Engineer: What surface does this minibinder cover on its target, a bacterial PqqD family protein?

Target: MLSSKEAAPMYGSLSLSTRLQIPEGVVHRDLEGELVLLNLDTGIYFGLDPVGTRIWHLLETGRTLSQVVSMLLEEYDVTEAQGRQDLERFIGQMLEKGLIAIANETVS

Starting binder: MSRRRRRRYRRFFIYEIPPEEFDEMAKKLKKATKRLREAKRGGEVSLAEALEDWLKELEKNFKFLRPAFRKAYEEAEREEEEQ

The predicted pose of the binder on its target:
């Protein structure tokens, strides 16, 4: 029950209340500080750099986007504005590539 | 002082690795990938077994795949900066 921004739309903007999950059709492996992902539905491989790998694992453990932003600001020398912007793009790309999915609704 | 500047920030990207860039070195990985995809879709091969095989092949081949991953990352970063 982490209290984050409530009831934000998922399209076109970062929704801090959106719950995300890793689809069963995605497998992954950490290799030398980076992450290799395979989308089993498409057969396409993807890679994540170290920061993206950290984010992936936060999402894998059920952290919200708000929690991901908080960890970025605490662990990396990034401004909130830049971190949010990069996270929004990253999440959008992950959704588009089928590497994460919106959990069965973020109930308001 | 323990500050949030513990790690240097780099913009993070997802980058796609085309299978063609590692054809010869990745043949066994491609085969393991196909088996894993079939197992996921309810094939006869156990999903757990196919996953273990895939993980083993991935680890064996990572050092040969790393240049392709690096190249793809650099391209993604360049594309983002040039938009």
């Amino acid at each position: 029950m982490l209290s984050s921004k409530e009831a934000a739309p998922m399209y076109g903007s970062l929704s801090l209340s959106t719950r995300l999950q890793i689809p069963e059709g995605v497998v992954h492996r950490d290799l030398e500080g980076e992450l290799v992902l395979l989308n089993l539905d498409t057969g396409i491989y993807f890679g994540l750099d170290p920061v993206g790998t950290r984010i992936w694992h936060l999402l894998e453990t059920g952290r919200t986007l708000s929690q991901v932003v908080s960890m970025l600001l605490e662990e990396y020398d990034v401004t909130e504005a830049q971190g949010r912007q990069d996270l929004e793009r990253f999440i959008g790309q992950m959704l588009e590539k089928g590497l994460i999915a919106i959990a069965n609704e973020t109930v308001s | 002082m323990s500050r949030r500047r513990r790690r240097r920030y780099r913009r993070f990207f997802i980058y796609e690795i085309p299978p063609e860039e590692f054809d010869e070195m990745a043949k066994k990985l491609k085969k393991a990938t196909k088996r894993l995809r079939e197992a996921k879709r309810g094939g006869e091969v156990s999903l757990a077994e196919a996953l273990e095989d895939w993980l083993k092949e991935l680890e064996k081949n990572f050092k040969f795949l790393r240049p392709a991953f690096r190249k793809a990352y650099e391209e993604a970063e360049r594309e983002e900066e040039e938009q």

Analyst: It covers a set of strands and a hydrophobic pocket between helices, bordered by charged residues. All structures and binding effects here are predictions, with no experiment behind them.

Engineer: With the starting design as parent, what does the binder mutation pair R4->G + F12->W do?

Analyst: R4 has no steady contact, while F12 fills the pocket, including target V51, I55 and F90. Predicted binding is reduced. G4 stays free, and W12 only grazes target D49 and R89, suggesting that the larger ring does not fit.

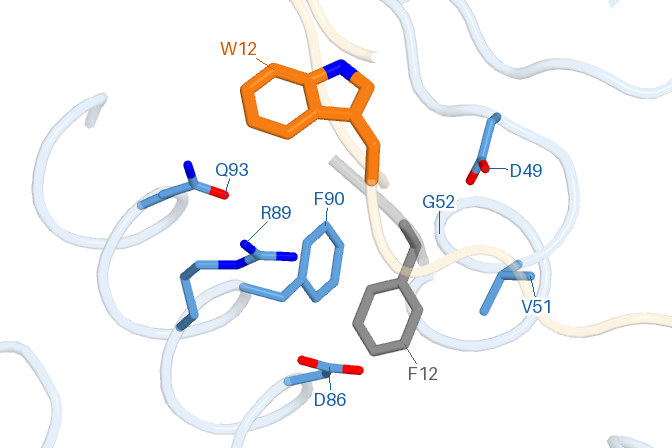
Binder F12->W near target V51, D86 and F90, with the old side chain gray, the new one orange and target residues blue. Only one of the repeated predictions is pictured each time, with dashes for its possible hydrogen bonds; the description keeps to bonds found in a majority of the models.

Engineer: What about R8->Q + L36->V + R66->K?

Analyst: R8 brushes target Y76 and D77, L36 rests against target V27 and L40, and R66 pairs with target E32. Predicted binding is essentially unchanged. Q8 still brushes Y76, V36 keeps L40 and K66 preserves the salt bridge, so the swaps appear conservative. The parent stays.

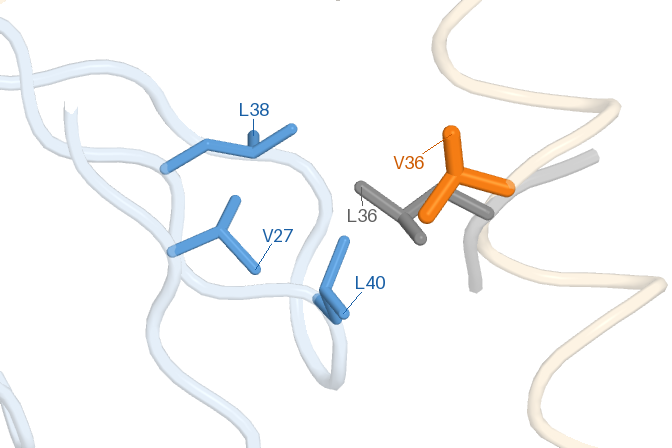
Binder L36->V beside target V27, L38 and L40.

Engineer: And E16->M + L55->A?

Analyst: E16 lies against target I44 and F46 and pairs with K97; L55 touches target R29. The step is predicted to be neutral and is not kept. Both replacements retain the packing, so the salt bridge seems dispensable.

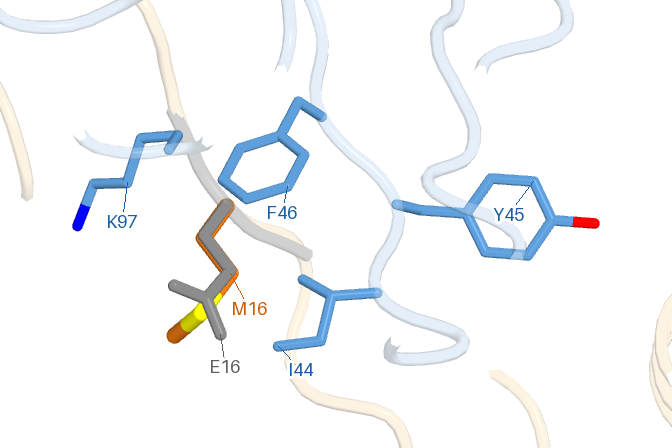
Binder E16->M with target I44, F46 and K97.

Engineer: How does R66->A + F69->L fare?

Analyst: R66 has its bridge to target E32, and F69 covers target V36 and G47. The predicted effect is negative. No reliable pose emerges, so contacts cannot explain it, though losing both a charge and a ring may loosen this helix's hold.

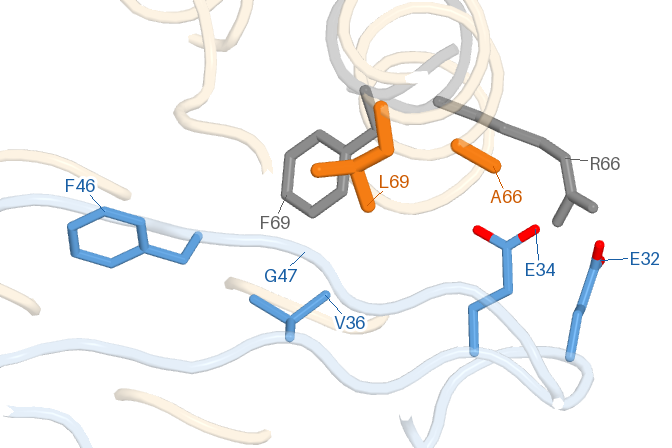
Binder R66->A + F69->L with target E32, V36 and G47.

Engineer: What follows from R6->D + Q83->Y?

Analyst: R6 skims target E75, and Q83 has no stable partner. Predicted binding is about the same, and the parent stands. Neither new residue engages the target steadily, suggesting that these side chains contribute little.

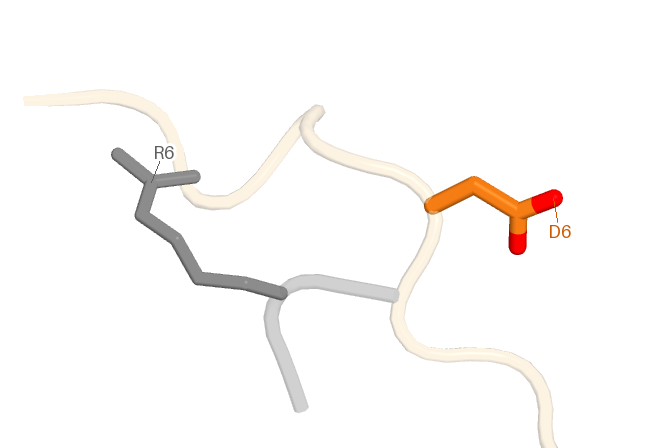
Binder R6->D, with the old binder laid onto the new pose and no target residue near enough to draw.

Engineer: And Y9->E + R66->W?

Analyst: Y9 lies along target Y76, D77 and V78 and hydrogen-bonds to D86, while R66 pairs with target E32. This is a far poorer predicted binder, with no dependable pose. Glutamate may be repelled by D77 and D86, and tryptophan cannot form a salt bridge, but their effects are not separated.

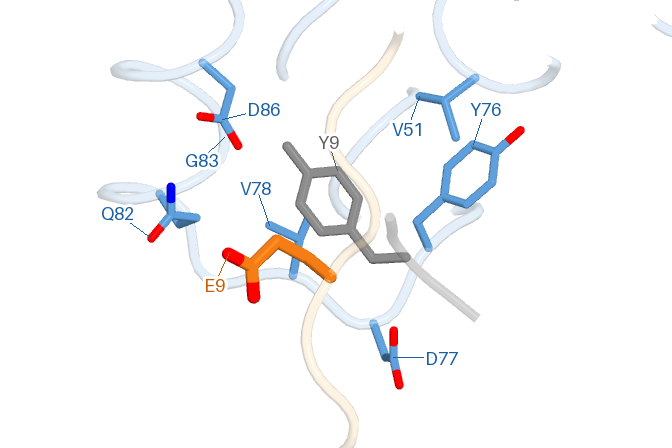
Binder Y9->E laid onto the parent's pose, near target Y76, D77 and D86.

Engineer: What about R11->K + L58->E + E80->T?

Analyst: R11 bridges to target D86, L58 touches target R29, L31 and V36, and E80 bonds with target R89 and Q93. The predicted effect is neutral, so none is retained. K11 touches D86 without the bridge, E58 moves to target Y45, and T80 hardly reaches R89. Those salt bridges may add little because water competes for them.

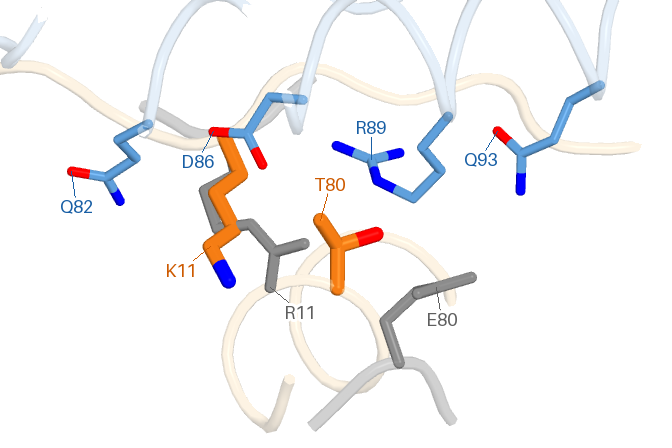
Binder R11->K + E80->T with target D86, R89 and Q93.

Engineer: What does E20->L + R37->M do?

Analyst: E20, in the first helix, has no steady contact. R37, in the second, lies on the target's L40 to G43 loop and hydrogen-bonds to its backbone. Predicted binding is greatly improved, making this the parent. L20 remains off the target, and M37 touches L40 and G43 without those bonds. The contacts do not explain the gain, and either mutation could be responsible.

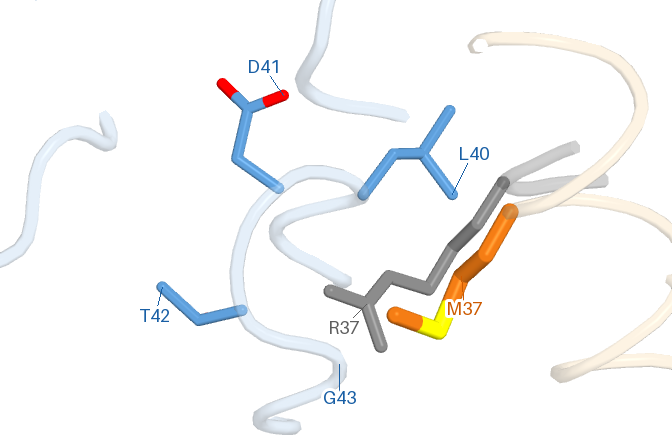
Binder R37->M beside target L40, D41, T42 and G43.

Engineer: On that parent, how about E16->Q + E77->Y?

Analyst: E16 rests on target I44 and F46, and E77 has no regular partner. Predicted binding is effectively unchanged, so the parent remains. Y77 is also unengaged, and Q16 packs as before, again suggesting that position 16 needs no negative charge.

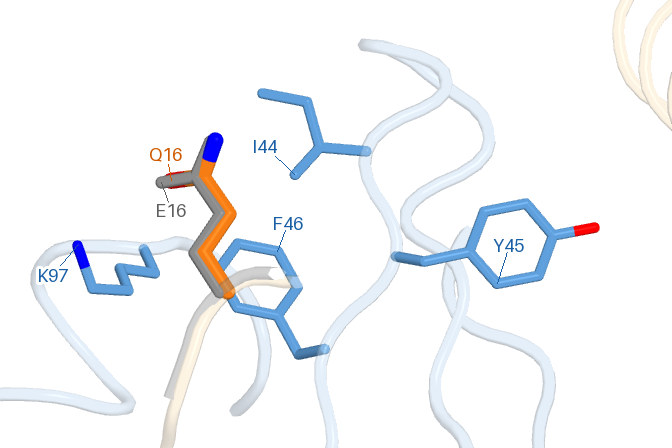
Binder E16->Q with target I44, F46 and K97.

Engineer: And F13->R + E16->K + F69->L?

Analyst: F13 touches target R89 and bonds through its backbone to D49. E16 sits on target I44 and F46, and F69 on target V36 and G47. The step is predicted to be deleterious. R13 keeps the bond but brings like charge near R89, K16 keeps its packing, and L69 makes only glancing contact. Repulsion or lost packing could be the cause; both steps containing F69->L lose, though neither isolates it.

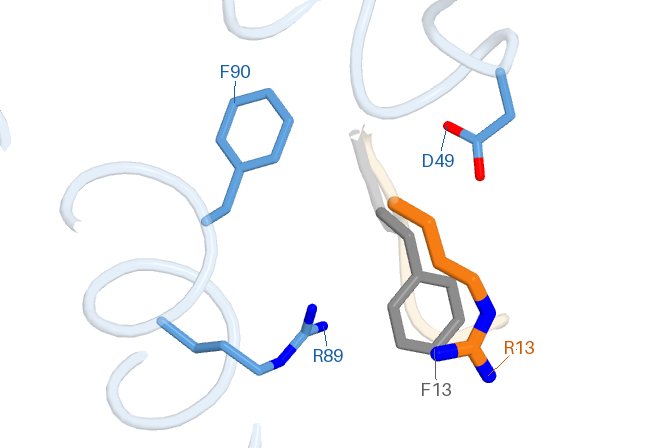
Binder F13->R near target D49, R89 and F90.

Engineer: What comes of F12->K + F22->Y + E59->K?

Analyst: F12 occupies the pocket, F22 touches target Y45, and E59 pairs with target R29. The variant is inferior by the score. K12 leaves the pocket, Y22 loses steady contact, and K59 sits near the positive R29. Burying lysine is costly, which probably explains its exit, but each mutation may contribute.

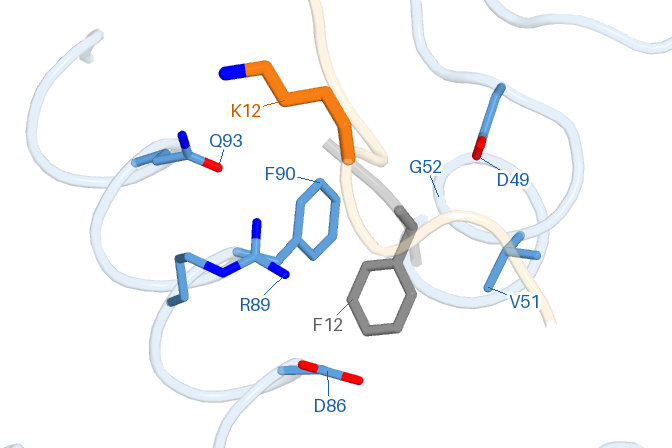
Binder F12->K with target D49, V51, R89 and F90.

Engineer: How about F12->Y + L36->I + E59->K?

Analyst: F12 reaches target L72 and L87 in the pocket, L36 touches target L40, and E59 has its bridge to R29. Predicted binding is reduced. Y12 stays inside and hydrogen-bonds to the L87 backbone but loses L72. I36 adds target V27, while K59 only grazes target L31. The buried hydroxyl or the missing salt bridge may outweigh the additions.

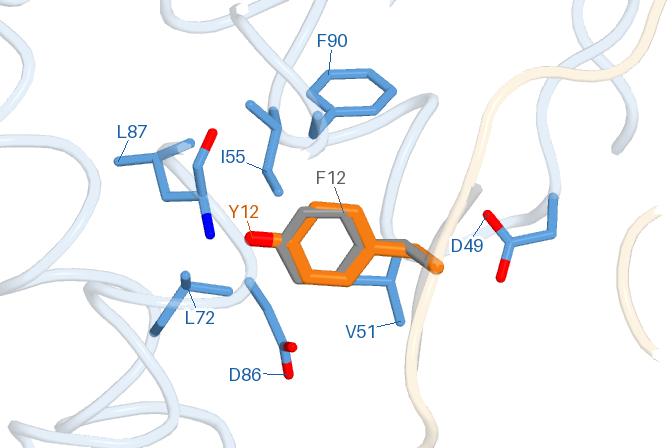
Binder F12->Y among target I55, L72, L87 and F90.

Engineer: And F12->V + F13->M + I14->R?

Analyst: Beside F12 in the pocket and F13 on target R89, I14 covers target F46, L48, Q93, M94 and L99. The predicted effect is negative. V12 no longer reaches target L72 or L87, M13 skims target F90, and R14 keeps only L48. Lost hydrophobic packing is a likely cause.

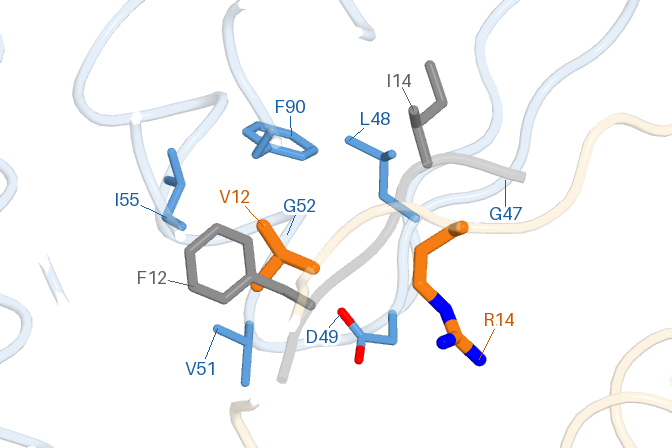
Binder F12->V + I14->R with target L48, V51, I55 and F90.

Engineer: What does Y15->F + L36->P do?

Analyst: Y15 pairs its backbone with target G47 and touches L48; L36 meets target L40. The result is a poorer predicted binder. F15 preserves those contacts, but P36 disengages, and nearby binder T33 loses target L38 and Y45. Proline probably distorts the second helix.

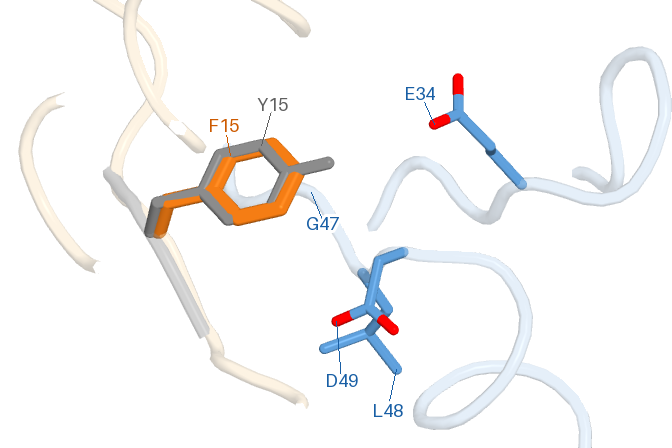
Binder Y15->F beside target G47, L48 and D49.

Engineer: What about Y9->W + I14->P + I17->V?

Analyst: Y9 touches target Y76 and V78 and bonds to D86. I14 covers the patch around target M94, and I17 pairs backbones with target Y45. The step is predicted to be beneficial and gives the new parent. W9 keeps those contacts and adds packing against target V51, L72, G83 and D86. P14 lies on target F90, Q93, M94 and K97, and V17 behaves like I17. The broader ring may fill the pocket's edge better, although binder F12 gives up target L72 and L87, and no mutation can be credited alone.

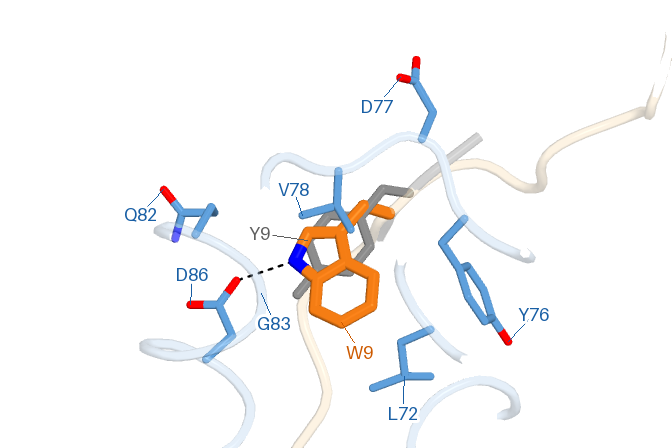
Binder Y9->W among target L72, Y76, V78 and D86.

Engineer: And Y15->P + P18->V?

Analyst: Y15 has its backbone bond to target G47, while P18 has no steady contact. Predicted binding is greatly reduced. The pose shifts, with V18 taking over G47 and P15 moving onto target V51, I55 and F90. Proline lacks an amide hydrogen, so it plausibly disrupts the pairing and lets the loop slip.

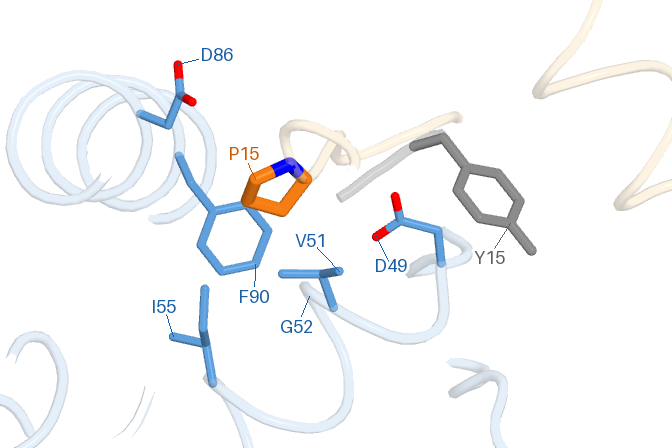
Binder Y15->P near target V51, I55 and F90, with the old binder laid onto the new pose.

Engineer: Which design is best overall?

Analyst: The one carrying Y9->W + I14->P + I17->V + E20->L + R37->M. It is a far better predicted binder than the start, with a confidently modelled interface.

Final binder: MSRRRRRRWRRFFPYEVPPLEFDEMAKKLKKATKRLMEAKRGGEVSLAEALEDWLKELEKNFKFLRPAFRKAYEEAEREEEEQ

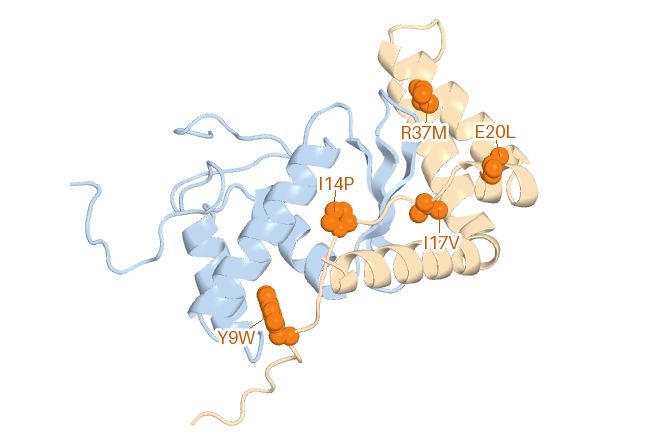
The final complex, with the target pale blue, the binder pale orange and side chains that differ from the start as orange spheres.

Engineer: What does this target want from a binder?

Analyst: The predictions favor a loop that puts phenylalanine at binder position 12 in the pocket, a large aromatic at 9 beside it, and a nonpolar residue at 14. The backbones at 15 and 17 pair with target G47 and Y45, while 16 accepts glutamate, glutamine or methionine.

In the helices, they favor L20 together with M37, and retaining F69, a positive charge at 66 for target E32, and a negative one at 59 for target R29. Binder W54 also covers the strands but is never varied.

Because the mutations come in groups, these preferences are inferences. The predictions argue against resizing F12 or making it polar, placing like charges near target D86, R89 or R29, and putting proline at binder position 15 or 36.